The target is a bacterial DUF1059 domain-containing protein.

Target sequence: MKQNELGLKNGKWLIANCGNYPSESNCKVVLMAPDNQREDLLDAVVDHAVKCHGHANNRELRNEISKMLETMIVS

Starting minibinder sequence: SLAARRKIARLYREVLAYIREAARMIRRALRFARTREGRRQARAHQREHRESAAKARRRFRRPGLTAREARDLHNHYILVFGRLIHLSKKILAQ

Computed backbone of the complex, before any changes:
């Protein structure tokens, strides 16, 4: 029942939680990655937003998603 | 066409509603933030809100705006103001 059941590495993680934002689908997708893979996470979240939420794939979108990332410490 | 104009109007009305809700939440954060840092953050969100709202209104009012462009603007500004609402709620929860 604890976070260790997911097998996540200890350390700093970045999280994008769609549930914090309104959407037509009431999306609850959570994407996360270790802090040292920030750009990989941004690519994945941008792709999700474009394909699933109909966003235009441009620099403005990536900039807004970058501001949405939250930090979590796994220990 | 008439259908396109109706869609653009609906999309703009939805963005305007988010602009108003973000403003309301930022004012609550300014009034009820428990820390100096929380109030500083709320003031920064208020500045971003003012700039973003002005820009959104200009872009939606552009002569010749297409329904496709309006959909793109709508998607973008729902995210912008949705984030400001979320951040203001976090300040209030501190």
């Amino acid at each position: 029942m604890k976070q260790n059941e997911l097998g996540l590495k200890n350390g700093k993680w970045l999280i994008a939680n769609c549930g914090n934002y309104p959407s037509e689908s009431n999306c609850k997708v959570v994407l996360m990655a270790p802090d040292n893979q920030r750009e990989d996470l941004l690519d994945a979240v941008v792709d999700h937003a474009v394909k699933c939420h109909g966003h235009a794939n441009n620099r403005e979108l990536r900039n807004e998603i970058s501001k949405m990332l939250e930090t979590m410490i796994v220990s | 066409s008439l259908a396109a104009r109706r869609k653009i109007a609906r999309l703009y009305r939805e963005v305007l509603a988010y602009i108003r809700e973000a403003a309301r939440m930022i004012r609550r954060a300014l009034r009820f933030a428990r820390t100096r840092e929380g109030r500083r953050q709320a003031r920064a969100h208020q500045r971003e809100h003012r700039e973003s709202a002005a820009k959104a209104r200009r872009r939606f009012r552009r002569p010749g705006l297409t329904a496709r462009e309006a959909r793109d603007l709508h998607n973008h500004y729902i995210l912008v103001f949705g984030r400001l609402i979320h951040l203001s709620k976090k300040i209030l929860a501190q």

All structures and outcomes described here are computed, and none is measured in the laboratory.

The first step combines L79→I and K90→R, and this variant is predicted to bind the target less well than the starting design. In binder helix 3, I79 lies against target H55 and E64 as leucine does, and R90 preserves the salt bridge to target E70. These unchanged contacts do not explain the loss, which cannot be assigned to either substitution. The starting sequence remains the working design.

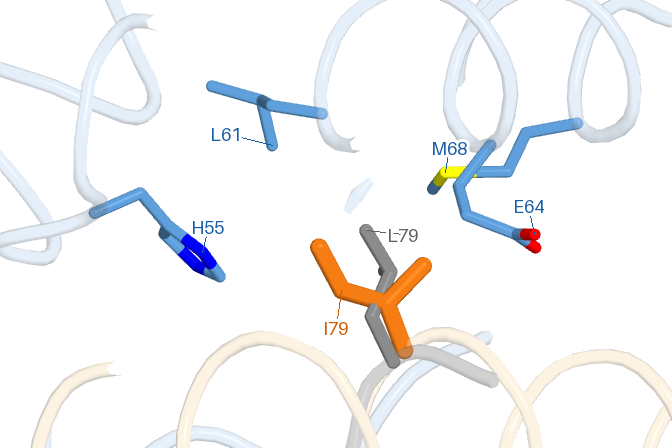
L79→I beside target H55, L61, E64 and M68, with the old side chain in gray, the new one in orange and target residues in blue. Dashes in these pictures mark polar contacts in a single prediction; the discussion ignores those that don't recur across predictions.

N75→W leaves the modelled hold on the target about as it was. In helix 3, the asparagine hydrogen-bonds to the backbone of target G54 and rests on H55. Tryptophan gives up both interactions and lies against target E24, a new contact that may offset the loss. N75 is retained.

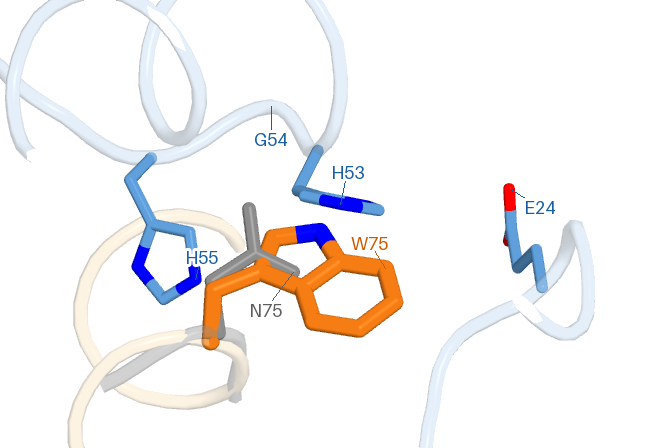
N75→W with target E24, H53, G54 and H55.

When introduced into helix 2, H45→L improves predicted binding. Neither side chain makes steady contact with the target, so the effect is presumably indirect. An unfavorable approach between the negative charges of binder E48 and target E64 disappears, and leucine's greater helix propensity may also help. L45 enters the working design.

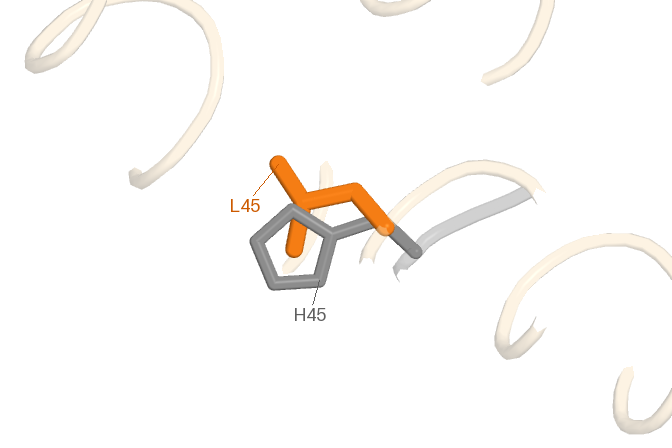
H45→L, with no target residue close enough to be drawn.

The binder bearing R59→N is expected to stick to the target less well than the working design. R59 reaches from helix 2 to form a salt bridge with target E60, whereas the short, neutral asparagine has no stable partner. Loss of the charge pair is the likely cause, and R59 stays.

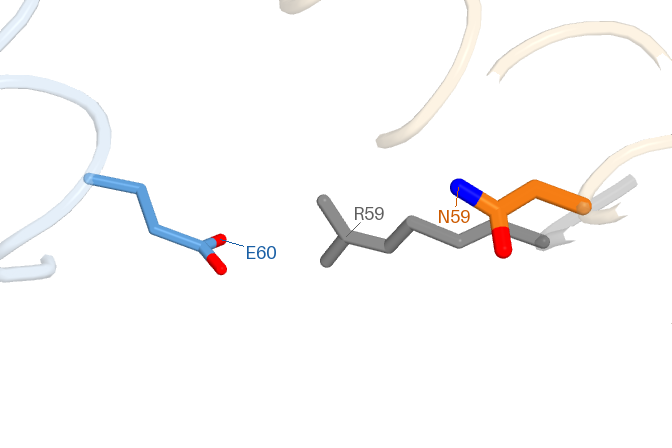
R59→N with target E60.

For the variant with K55→E and R83→F, predicted binding is far weaker. Binder K55, in helix 2, only grazes target E60. Binder R83, in helix 3, forms a salt bridge with target E64 and lies against Y21, K67 and M68, despite sharing the charge of K67. The variant has no reliably modelled position on the target, so its contacts cannot be read. Removing the salt bridge and placing an acid near target E60 could each contribute. Neither substitution is kept.

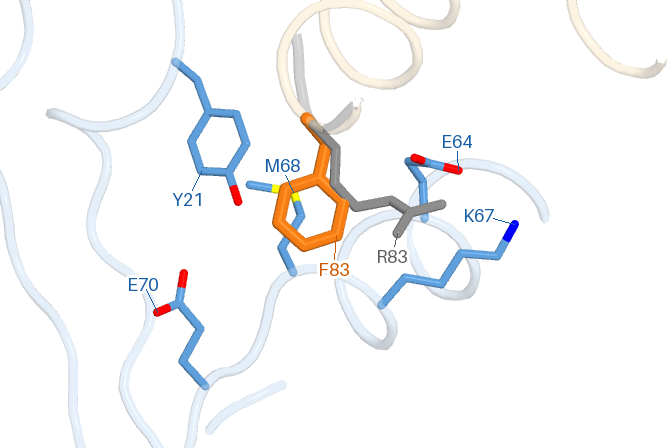
R83→F, with the variant superposed on the earlier design's pose, beside target Y21, E64, K67, M68 and E70.

Together, H76→Y and R83→F leave the computed hold much looser. In helix 3, Y76 extends the histidine's contact with target E60 to L61 and E64. F83 still lies against target Y21, K67 and M68 but cannot form the salt bridge to E64. Binder N75 also loses its packing on target H55, and binder E48 again approaches target E64. Both variants containing F83 fare very poorly, which suggests that the arginine matters, although neither isolates it. The pair is discarded.

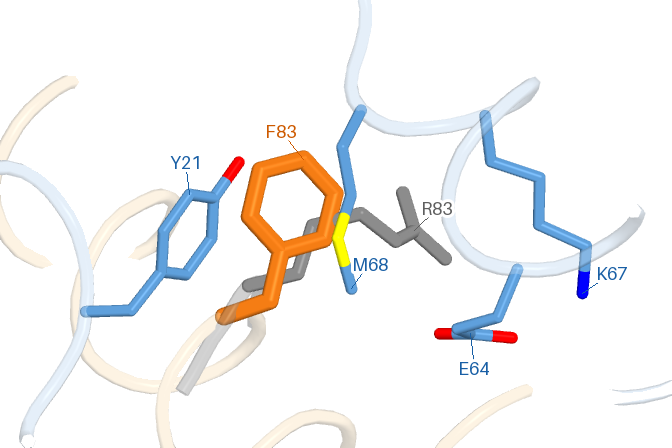
R83→F with target Y21, E64, K67 and M68.

L79→R severely impairs predicted binding. In the working design, the leucine nestles against target H55, E64 and M68, while the arginine variant yields no dependable bound arrangement. A long, charged side chain probably cannot be accommodated in this partly nonpolar site, even with an acidic residue nearby. L79 stays.

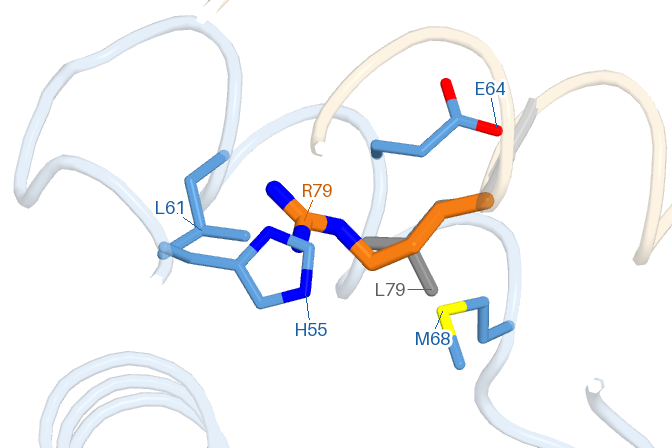
L79→R, with the variant superposed on the earlier design's pose, beside target H55, L61, E64 and M68.

The binder bearing A17→R and I78→T is predicted to stick better than the working design. Position 17, in helix 1, has no steady target contact with either residue, and the smaller T78 in helix 3 rests on target P22 as isoleucine does. Binder H76 gains a hydrogen bond to target E60, perhaps through a small shift in seating. The benefit cannot be divided between the substitutions, and both are carried forward.

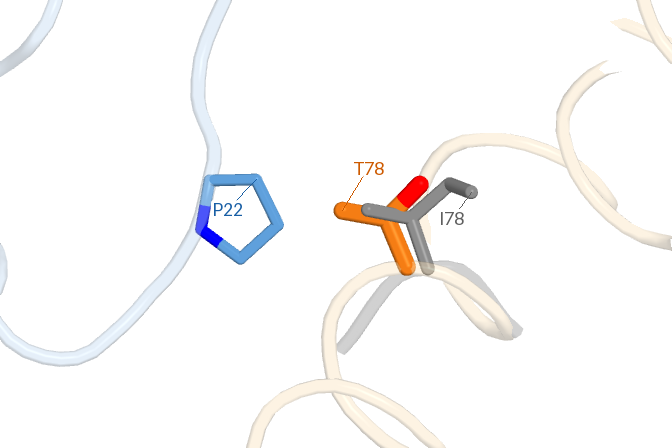
I78→T with target P22.

For the H86→F variant, the modelled interface is weaker. In helix 3, H86 lies against target N20 and hydrogen-bonds to target E70. Phenylalanine touches both residues but has no polar group to offer the carboxylate, so the missing hydrogen bond plausibly accounts for the loss. H86 is retained.

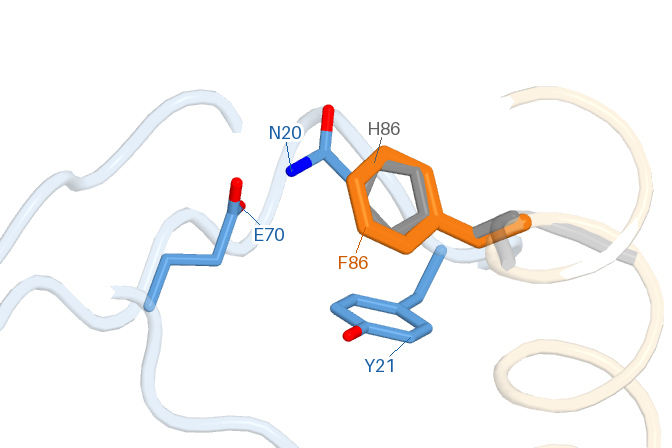
H86→F with target N20, Y21 and E70.

H86→Q leaves the predicted hold looser than that of the working design. Glutamine hydrogen-bonds to the backbone of target N20 and lies against N20 and Y21, but it does not engage E70. Polarity alone therefore seems insufficient, and the bond to target E70, possibly aided by a ring, appears to be what counts. The histidine again stays.

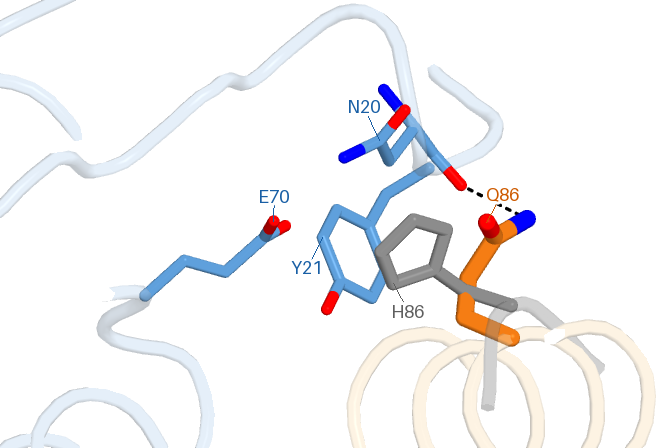
H86→Q with target N20, Y21 and E70.

Introducing H76→L improves computed binding. Leucine loses the histidine's hydrogen bond to target E60 but still packs against that residue. Elsewhere, binder D72 comes to rest on target A56, and binder L79 loses contact with target E64. A nonpolar side chain may suit the aliphatic stem of target E60, whose charged end is already paired with binder R59. L76 joins the working design.

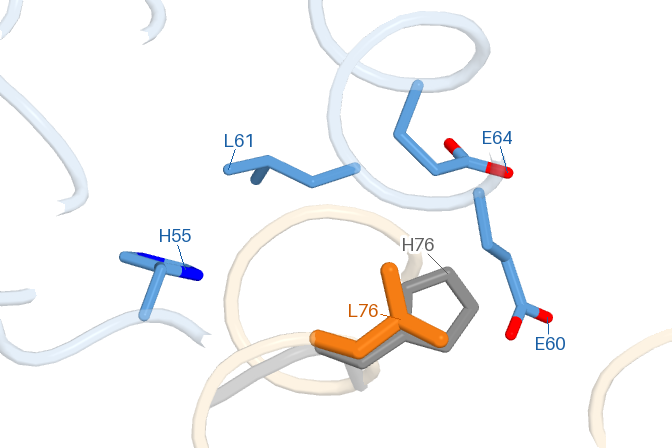
H76→L with target H55, E60, L61 and E64.

The binder bearing L79→D is expected to stick far less well. Leucine here packs against target H55 and M68. Aspartate hydrogen-bonds to H55 and still touches M68, but it brings a negative charge into a partly nonpolar site close to target E64. The new bond probably cannot repay the cost of burying that charge. L79 is retained.

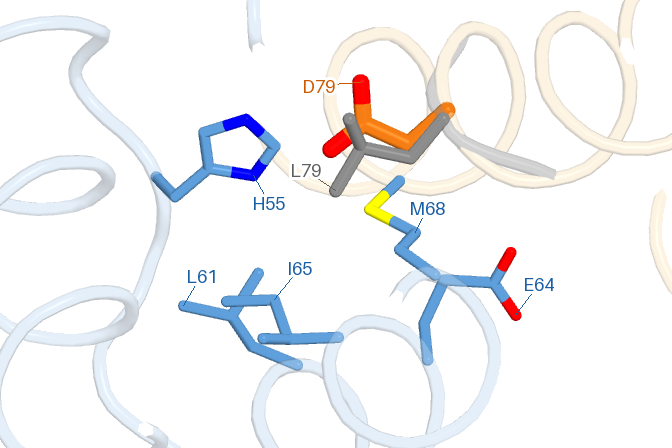
L79→D with target H55, L61, E64, I65 and M68.

For the variant with R71→H and H86→Y, predicted binding is essentially unchanged. In helix 3, R71 has no steady target contact and H71 merely brushes target G54. Y86 hydrogen-bonds to target N20 and E70, as H86 does in the working design, and packs against both. Binder N75 gains a bond to the backbone of target H53, and binder R83 regains contact with target Y21. Although tyrosine is not tested alone, the contrast with phenylalanine supports a role for the bond to E70. Neither substitution is adopted.

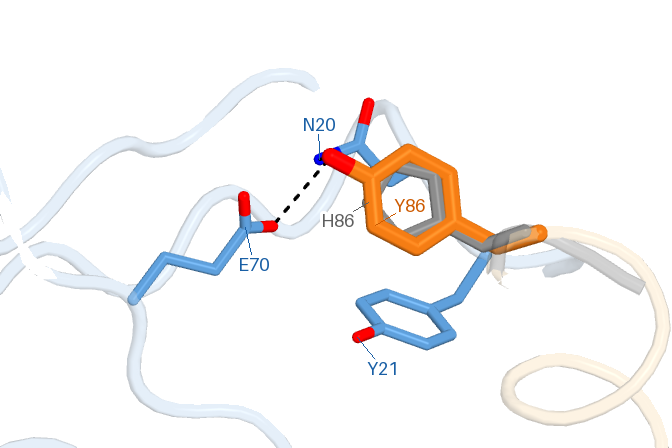
H86→Y with target N20, Y21 and E70.

L76→F leaves the modelled hold much as it was. The ring reaches beyond target E60 to L61 and E64. Binder L79 adds contacts with target Y21 and E64, and binder R83 also meets Y21. This broader packing brings no evident benefit, though it suggests that an aromatic ring at position 76 need not explain the earlier loss with H76→Y and R83→F. L76 stays.

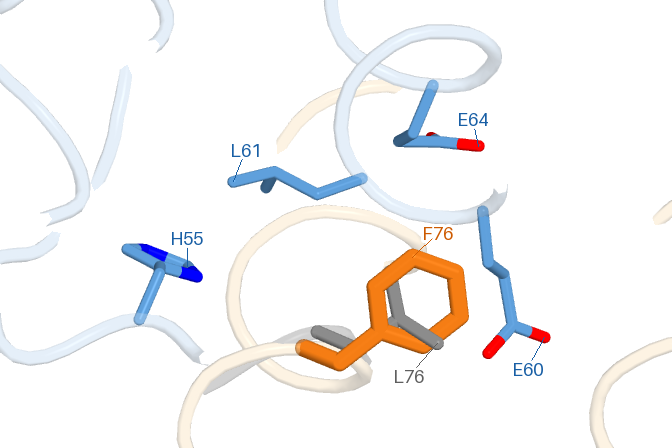
L76→F with target H55, E60, L61 and E64.

When introduced into this binder, R71→L has no clear effect on predicted binding. Neither arginine nor leucine engages the target steadily, so the charge at this peripheral position appears dispensable. The working design is unchanged.

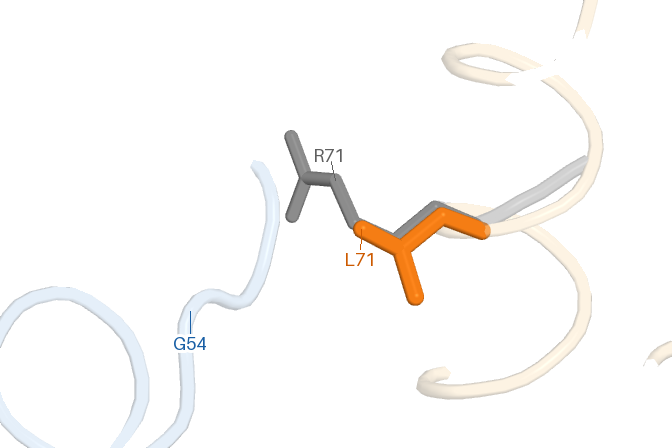
R71→L with target G54.

The binder bearing L76→V is computed to stick about as well as the working design. Valine still rests on target E60. Binder D72 leaves target A56, while binder R83 trades its salt bridge to target E64 and its contact with M68 for packing on Y21. Position 76 thus seems to accept nonpolar residues of varied size, and the result cautions against attributing the F83 losses to that salt bridge alone. L76 is retained.

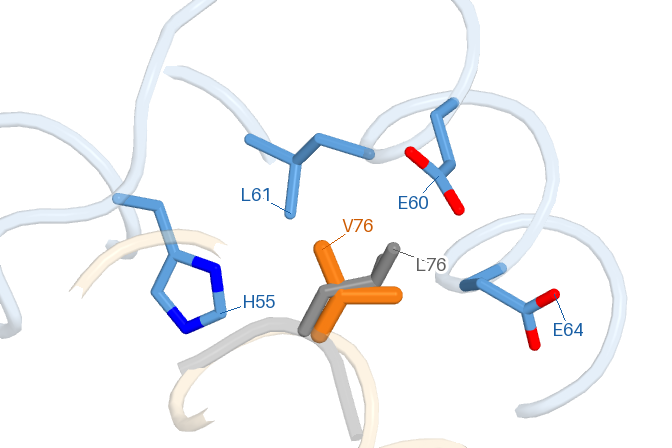
L76→V with target H55, E60, L61 and E64.

For the R71→Q variant, the predicted interface is about as strong as before. Glutamine, like arginine, finds no steady partner on the target, consistent with the tolerance of this position for leucine. R71 stays.

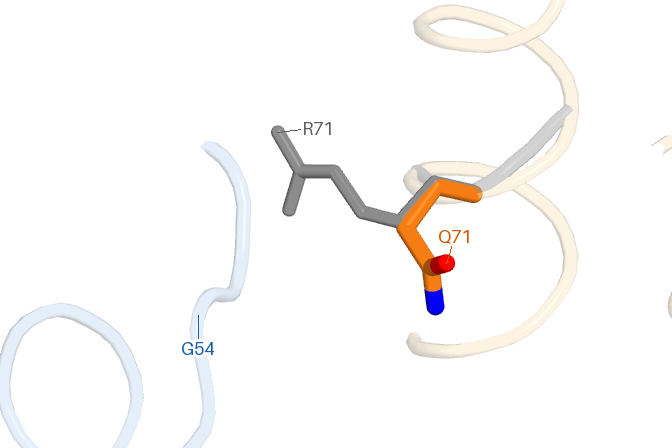
R71→Q with target G54.

Combining L79→D and G82→S leaves the predicted hold looser. D79 again hydrogen-bonds to target H55 and touches M68. In helix 3, G82 only skims target N20, Y21 and P22, whereas serine packs against Y21. Binder R83 also meets target Y21, and binder T78 loses target P22. The decline is smaller than with L79→D alone, so serine may partly offset the aspartate, but the pair is not kept.

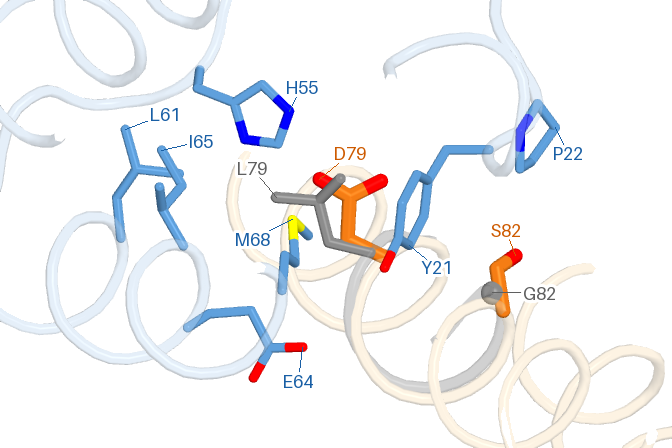
L79→D and G82→S with target Y21, P22, H55, L61, E64, I65 and M68.

Introducing G82→A has no appreciable effect on modelled binding. The added methyl group packs against target Y21 and P22, and binder L79 gains contacts with target Y21 and E64, but binder T78 again loses P22. These changes may roughly cancel, and G82 is retained.

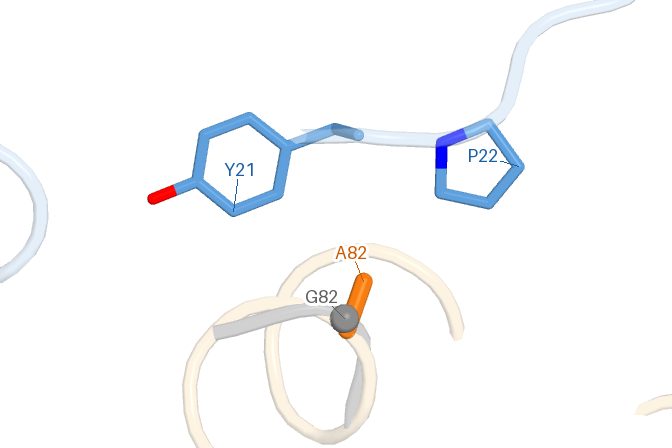
G82→A with target Y21 and P22.

The best design overall carries A17→R, H45→L, H76→L and I78→T. Its interface is modelled with confidence, and it is predicted to bind far better than the starting design.

Final minibinder sequence: SLAARRKIARLYREVLRYIREAARMIRRALRFARTREGRRQARALQREHRESAAKARRRFRRPGLTAREARDLHNLYTLVFGRLIHLSKKILAQ

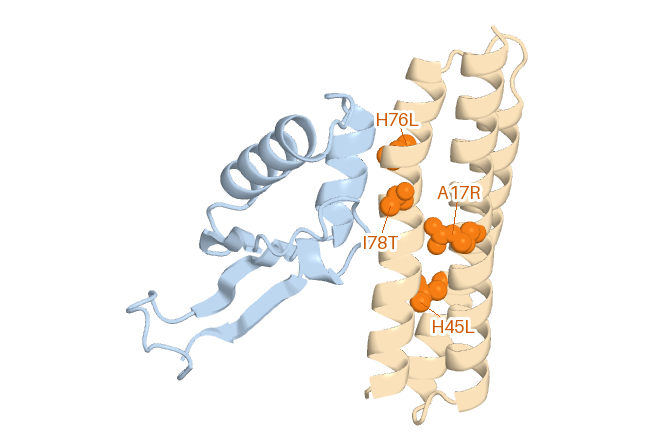
The final complex, with the target in pale blue, the binder in pale orange and side chains that differ from the start as orange spheres.

For this target, the predictions favor an interface carried mainly by binder helix 3, with nonpolar packing flanked by polar partners for the target's glutamates. Binder position 79 is best served by leucine against target H55 and M68. At binder position 76, leucine outperforms histidine against target E60, and valine or phenylalanine does about as well as leucine. Binder position 59 favors arginine paired with target E60. Binder position 86 favors histidine, or probably tyrosine, able to hydrogen-bond to target E70. Binder R83, paired with target E64, and binder K90, paired with target E70, are worth preserving, although neither is varied alone.

Binder Y18 and T78 on target P22, D72 on target A56, V80 on target E64, and N75 at target G54 and H55 complete the interface. The predictions tolerate tryptophan at binder position 75, alanine at 82 and varied side chains at 71. They also favor L45 and the pairing of R17 with T78, although positions 45 and 17 lack steady target contact. They argue against either charge at binder position 79, loss of the arginine at 59, a residue at 86 that cannot bond to target E70 and, less certainly, phenylalanine at 83. Additional contacts do not by themselves ensure stronger predicted binding.